Student: The target is an AsnC family transcriptional regulator from Aestuariispira. Which part of it does our 63-residue minibinder face?

Target sequence: MAGLDGTDRKIIAELSANARLPVTKLAARVGLSRTAVQLRIDRMERDGMIRGYRVELAESAIEKPKPTGAFIEIRLKERMKYAPIVAVMKKIPEVRECHNVSGDGDLILVVEQATPERIQEICEHLWNHPNVQSTNTIFVLSSPISPV

Starting binder sequence: SYWRLILEFQRPPGSPLMRFTIAGDDLERILQIAAVIIRANGLDPDDPETQAMVRRNLRRLPQ

This is the structural model for those sequences.
């Protein structure tokens, strides 16, 4: 039995928002001594409730020797028959996401870590697909707000 | 200055339309990307007719 109480949940919430919050500040926020908070954290780590920590890196901290990407909007001839083209796109490593969207387009691909030459190659796969009516490739110039 | 270039290719006629939208504040970079796409579509980016097409589709956008 995990045995989490309300204080444990508050500690988890604070660490989830900022894992680098100093224990002294965390203790003040939850109304315990530093030692009591540390013991609770150590127990949650030992029990596997806290499985670990990771860093979220900015785009500038990630090594990207060719800094470009694109969104590719795809209009299909038959919207409900999108599965075959999704299967083709799954085999392409630079295609990170594929979304079935509402509005004027049918699918949106998110392409990352690809040169303009590579993006053109991906587009040609789409162009040769029998269910593609049109594409609109939008090159990513910068990402002022990076996704997590 | 913010620029937007739209390139469209349909080869042969009746094939899917391929549109490329290239926008940003670095015109040289926009033209570099455009040259790659133009060459990949069988055109010479230095050809005067191709240059005219690029000029017609290049817009400077106000803020």
């Amino acid at each position: 039995m995990a045995g989490l109480d309300g204080t444990d949940r508050k500690i988890i919430a604070e660490l989830s928002a900022n894992a680098r919050l100093p224990v002294t500040k965390l203790a003040a926020r939850v109304g315990l001594s530093r030692t009591a908070v540390q013991l609770r954290i150590d127990r949650m780590e030992r029990d596997g409730m806290i499985r670990g920590y990771r860093v979220e890196l900015a785009e500038s901290a990630i090594e990207k020797p060719k800094p470009t990407g694109a969104f590719i909007e795809i209009r299909l001839k038959e919207r409900m028959k999108y599965a075959p083209i999704v299967a083709v796109m799954k085999k392409i490593p630079e295609v990170r996401e594929c979304h079935n969207v509402s509005g004027d387009g049918d699918l949106i691909l998110v392409v990352e870590q690809a040169t303009p030459e590579r993006i053109q190659e991906i587009c040609e796969h789409l162009w040769n697909h029998p269910n593609v009516q049109s594409t609109n490739t939008i090159f990513v110039l910068s990402s002022p707000i990076s996704p997590v | 200055s913010y620029w937007r270039l739209i390139l469209e290719f349909q080869r042969p006629p009746g094939s899917p339309l391929m549109r490329f939208t290239i926008a940003g504040d670095d015109l040289e970079r926009i033209l570099q990307i455009a040259a790659v796409i133009i060459r990949a579509n069988g055109l010479d980016p230095d050809d005067p007719e191709t240059q005219a097409m690029v000029r017609r589709n290049l817009r400077r956008l106000p803020q």

Tutor: The site is a strand running from Gln133 to Phe139, together with a neighboring helix that carries Pro116, Glu117, Gln120, Cys123 and Trp127. The binder's second strand pairs with that strand through backbone hydrogen bonds, and its first helix lies against the target helix. Every structure here, and every gain, loss or lack of change, is a computational estimate rather than a measurement.

Student: How does a variant with F20Y and T21V, both in the binder's second strand, fare?

Tutor: It scores far above the start and becomes the working design. Tyr20 keeps phenylalanine's contacts with target Cys123, Thr137 and Phe139, and adds a hydrogen bond to Gln120. Val21 retains the backbone pairing and the contact with target Ile138, but gives up threonine's hydrogen bond to Asn136, which now bonds to binder Arg19. The tyrosine hydroxyl plausibly helps, though neither mutation can take the credit alone.

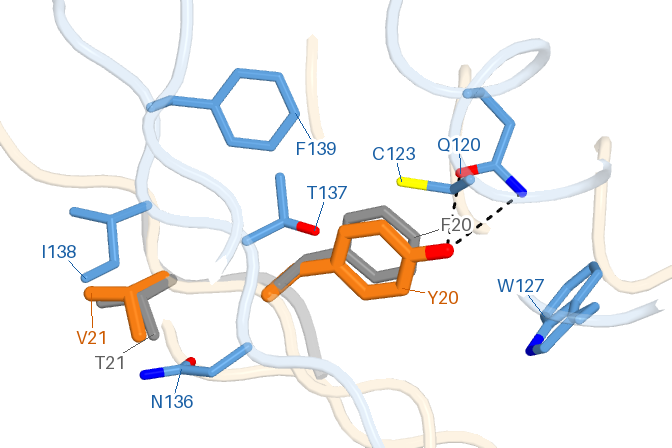
F20Y and T21V near target Gln120, Cys123, Asn136 and Ile138, with old side chains gray, new ones orange and target residues blue. Here and below, any dashes link polar atoms that lie close in one sampled model; the text goes by what most predictions agree on, which may be fewer bonds.

Student: What about Y20G in the same strand?

Tutor: Predicted affinity falls steeply, so Tyr20 stays. The variant cannot be placed on the target with any confidence. Glycine removes both the ring and the hydroxyl that reached target Gln120, and its flexibility probably unsettles the strand too.

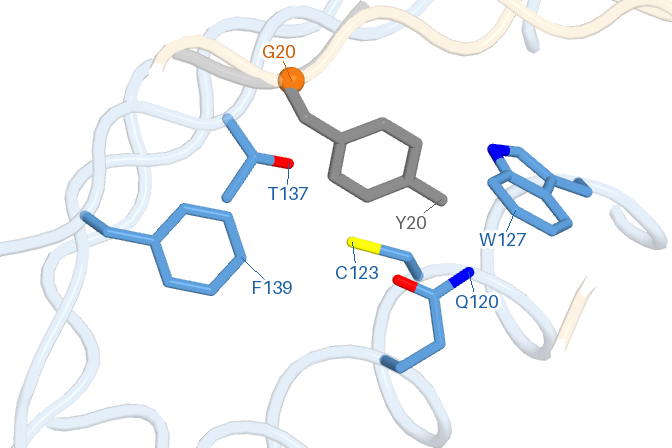
Y20G with target Gln120, Cys123, Thr137 and Phe139.

Student: And L17R, earlier in that strand?

Tutor: It scores about level with the working design, which keeps Leu17. Either residue makes backbone hydrogen bonds to target Gln133 and Thr135, suggesting that this position contributes mainly through its main chain.

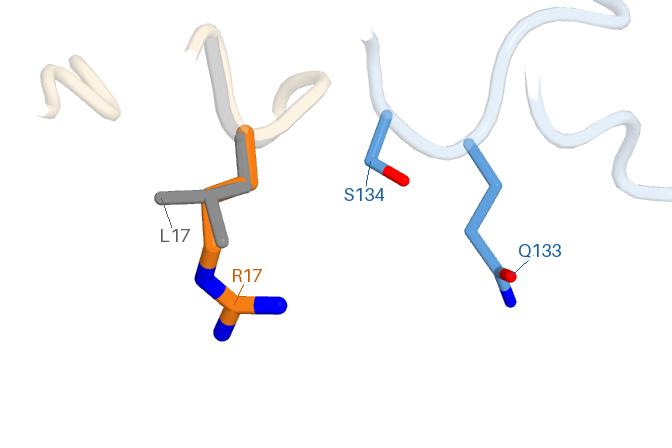
L17R beside target Gln133 and Ser134.

Student: What does M18V do next door?

Tutor: Predicted binding is weaker, and the mutation is dropped. Met18 touches target Cys123, Trp127 and Thr135, whereas valine reaches only Trp127. Binder Tyr20 also loses touch with Cys123. A short, branched side chain seems unable to fill the space between the target's helix and strand as methionine does.

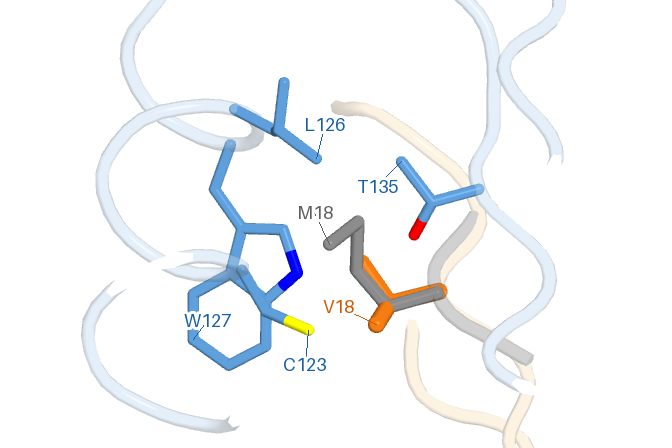
M18V among target Cys123, Leu126, Trp127 and Thr135.

Student: Moving to the binder's first helix, what happens with V36L and N41A together?

Tutor: The pair scores below the working design and is set aside. Leu36 keeps valine's contacts with target Pro116 and Glu117 and adds Gln120, while binder Leu17 picks up target Ser134. Ala41, however, only grazes target Trp127, where asparagine rested. Extra bulk at 36 or lost contact at 41 could be responsible.

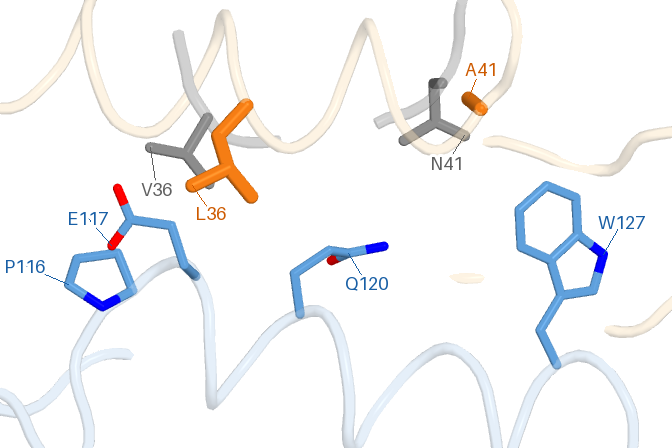
V36L and N41A with target Pro116, Glu117, Gln120 and Trp127.

Student: And N41S by itself?

Tutor: Predicted affinity is essentially unchanged, and Asn41 remains. Serine has no lasting contact with the target, so asparagine's contact with target Trp127 looks dispensable in this design.

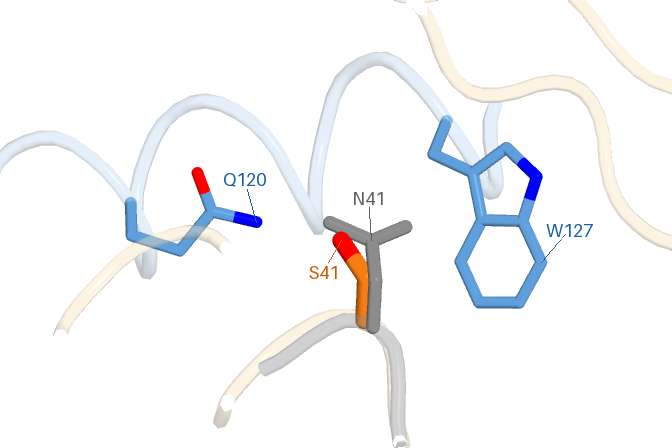
N41S near target Gln120 and Trp127.

Student: Suppose V21F in the strand is combined with I30L in the helix.

Tutor: Predicted affinity falls, so neither is kept. Phe21 preserves the backbone bonds and the contact with target Ile138, and also leans on Asn136. Ile30 only brushed target Leu141, and Leu30 has no consistent partner. These contacts don't explain the decline or show which mutation causes it.

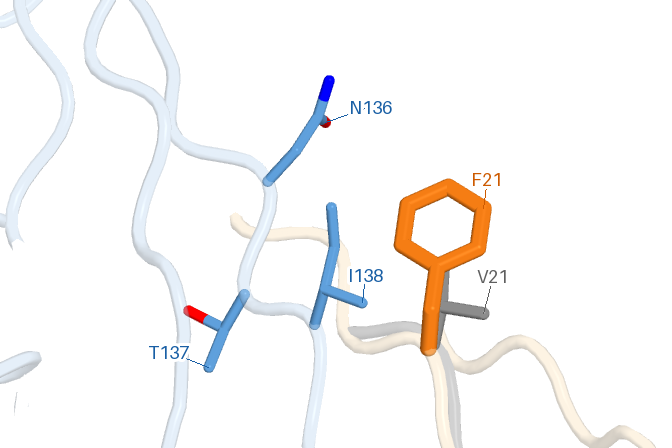
V21F beside target Asn136, Thr137 and Ile138.

Student: How does V36R in the helix compare with the working design?

Tutor: It scores far below, and Val36 stays. Arginine still touches target Pro116 and Glu117, and even forms a salt bridge with the latter, while binder Arg11 and Ser15 gain contacts with target Trp127. But binder Tyr20 no longer packs against target Gln120. Perhaps the long, charged side chain shifts how the binder sits, at a cost the salt bridge cannot repay.

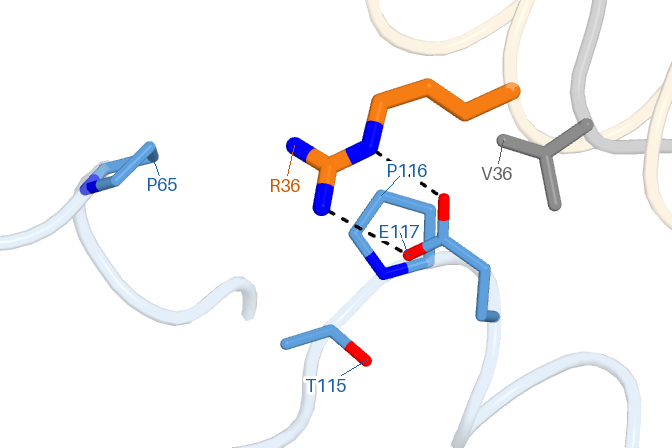
V36R with target Pro65, Thr115, Pro116 and Glu117.

Student: What about I37R with N41Q, further along that helix?

Tutor: This variant has weaker predicted binding and is not adopted. Arg37 keeps isoleucine's contact with target Phe139 and forms hydrogen bonds to Gln120 and the backbone of Pro116. Binder Val36 also gains contact with Gln120, while Tyr20 loses both its hydrogen bond and its packing there. Gln41 touches target Trp127 as asparagine did. Arginine may be displacing tyrosine from its partner, although the mutations aren't separated.

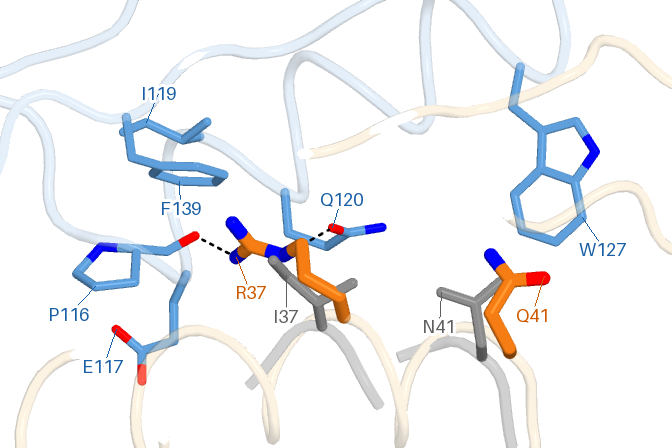
I37R and N41Q among target Pro116, Gln120, Trp127 and Phe139.

Student: What does A23P do, toward the end of the binder's second strand?

Tutor: Predicted affinity rises, and this becomes the working design. Alanine made only a glancing contact with target Leu141, whereas proline sits against Phe139. Proline rings often pack well with aromatic rings, and the restricted backbone may also steady this end of the strand.

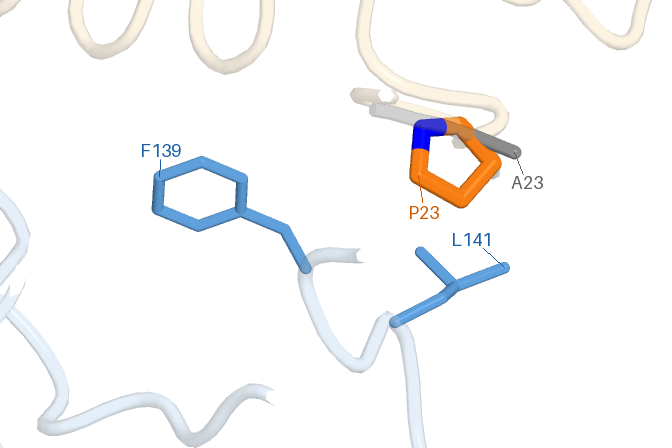
A23P near target Phe139 and Leu141.

Student: And Y2I, in the binder's opening loop, together with V21N in the strand?

Tutor: The variant scores about the same, so the working design is unchanged. Unlike tyrosine, Ile2 reaches target Leu141, as binder Pro23 now does. Asn21 keeps the backbone bonds to target Thr137 and Phe139 and the contact with Ile138. Position 21 may not need to be hydrophobic, though opposing effects could be cancelling.

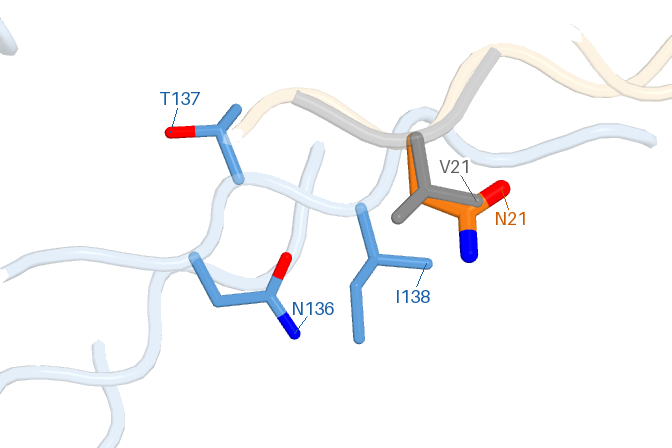
V21N beside target Asn136, Thr137 and Ile138.

Student: How about the adjacent strand mutations M18N and R19T?

Tutor: Predicted binding is much weaker, and both are discarded. Asn18 touches target Trp127 and forms a hydrogen bond to Thr135, but loses Cys123, as does binder Tyr20. Thr19 keeps the backbone pairing but lacks arginine's hydrogen bond to target Asn136. The loss around Cys123 echoes M18V, though either mutation could contribute here.

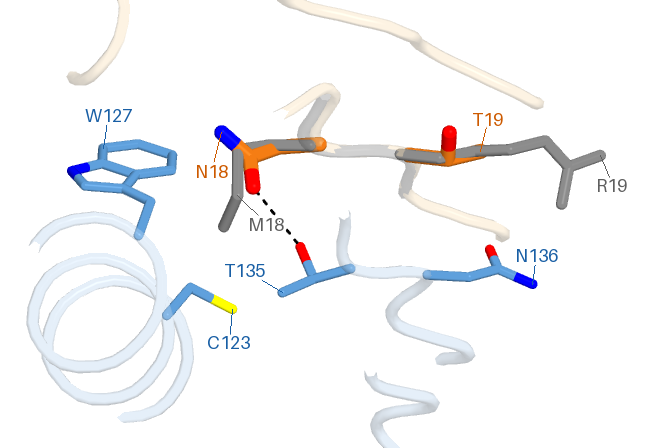
M18N and R19T with target Cys123, Trp127, Thr135 and Asn136.

Student: Back in the helix, what comes of A40G?

Tutor: It scores above the working design and replaces it. Alanine rested against target Gln120, which glycine hardly reaches, and binder Tyr20 loses its contact with target Phe139. The contacts alone don't account for the gain, and glycine usually destabilizes helices. One possibility is that removing the methyl group lets the helix settle more comfortably beside the target.

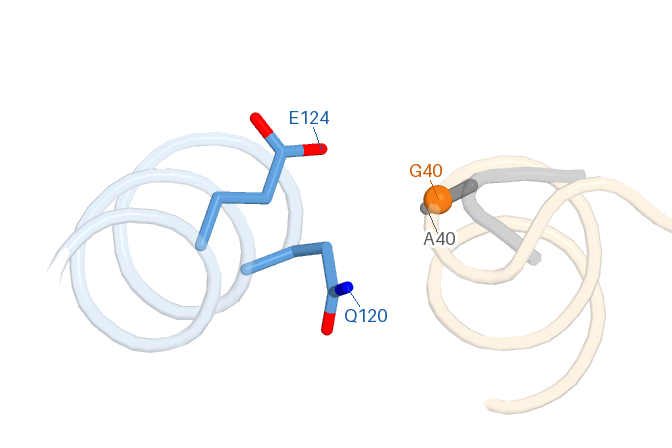
A40G near target Gln120 and Glu124.

Student: With Gly40 in place, what does N41S do?

Tutor: This time predicted affinity falls, so Asn41 is retained. Asparagine now just skims target Gln120, and serine skims Gln120 and Trp127, which offers little explanation. Since the same mutation was neutral before A23P and A40G, its effect appears to depend on context, perhaps on the neighboring glycine.

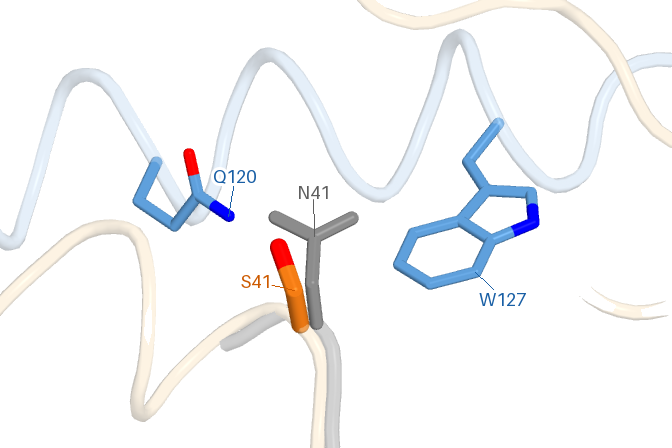
N41S with target Gln120 and Trp127.

Student: What happens with Y20H and V21W in the strand?

Tutor: That variant scores far below the working design and is left behind. His20 touches only target Thr137, losing Cys123 and all of tyrosine's interaction with Gln120. Trp21 keeps the backbone bonds and the contact with target Ile138, but binder Arg19 loses its hydrogen bond to target Asn136. Histidine is probably too short to replace tyrosine, and tryptophan's bulk may add a cost of its own.

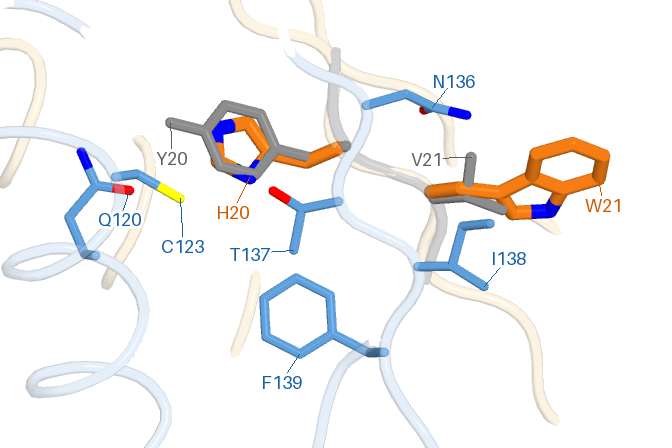
Y20H and V21W among target Gln120, Cys123, Asn136, Thr137 and Ile138.

Student: And I33L in the helix?

Tutor: Predicted binding is weaker, so Ile33 stays. Both residues touch target Pro116 and Phe139, and binder Tyr20 even regains Phe139, so no lost partner explains it. Isoleucine branches closer to the backbone than leucine, and that shape may fit this spot better.

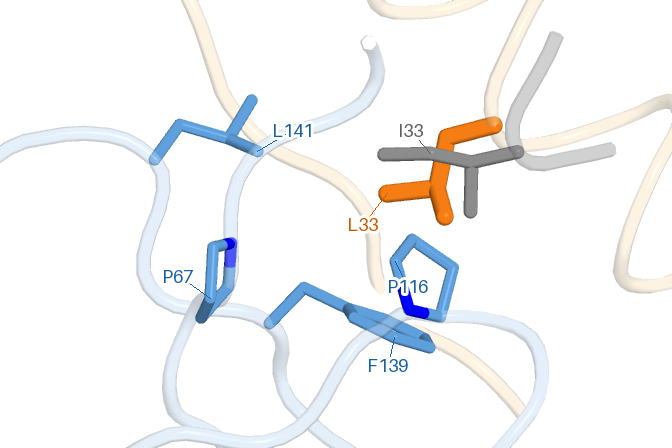
I33L with target Pro67, Pro116, Phe139 and Leu141.

Student: What about Y2F in the opening loop?

Tutor: Predicted affinity holds about steady, and Tyr2 is kept. Neither ring makes a persistent contact with the target, so the hydroxyl presumably has little to do at the interface.

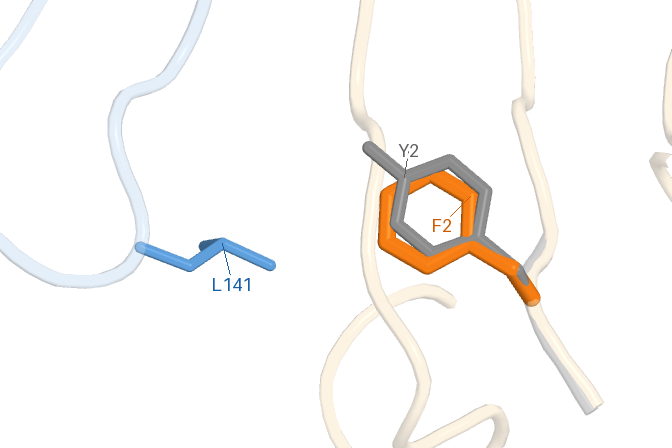
Y2F with target Leu141.

Student: Which design is best overall?

Tutor: The one carrying F20Y, T21V, A23P and A40G. It scores far above the start, and its interface is predicted with confidence.

Final binder sequence: SYWRLILEFQRPPGSPLMRYVIPGDDLERILQIAAVIIRGNGLDPDDPETQAMVRRNLRRLPQ

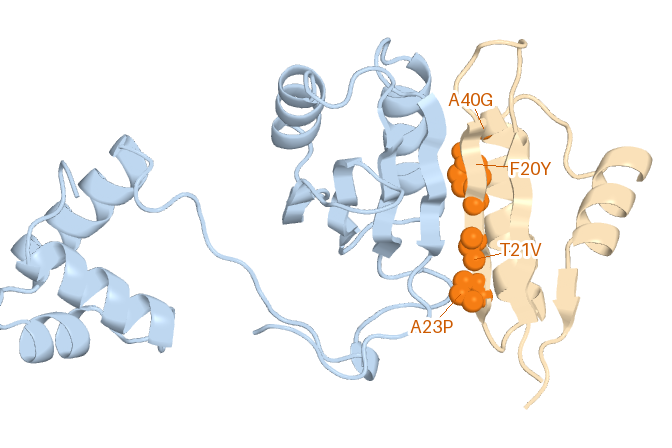
The whole final complex, with the target pale blue, the binder pale orange and side chains that differ from the start as orange spheres.

Student: So what does this target want from a binder?

Tutor: The predictions favor a strand whose backbone, at binder positions 17, 19 and 21, pairs with target Gln133, Thr135, Thr137 and Phe139. Along that strand, they favor a long, flexible, nonpolar methionine at 18, reaching target Cys123 and Trp127, and a tyrosine at 20, touching Cys123 and bonding to Gln120. Binder Arg19 adds a hydrogen bond to target Asn136, though its separate value is unknown. Position 17 accepts leucine or arginine, and compact residues look safest at 21, where large aromatics appear only in paired mutations that score lower.

Around target Pro116 and Phe139, the predictions favor closely fitted nonpolar side chains, supplied by binder Ile22, Pro23, Ile33, Val36 and Ile37. They prefer glycine to alanine at 40 and, alongside it, asparagine to serine at 41. They argue against shortening 18 or 20, swapping in leucine at 33, and placing arginine at 36 or probably 37. New salt bridges and hydrogen bonds appear to be a poor trade when they come with a disturbed fit between binder Tyr20 and target Gln120.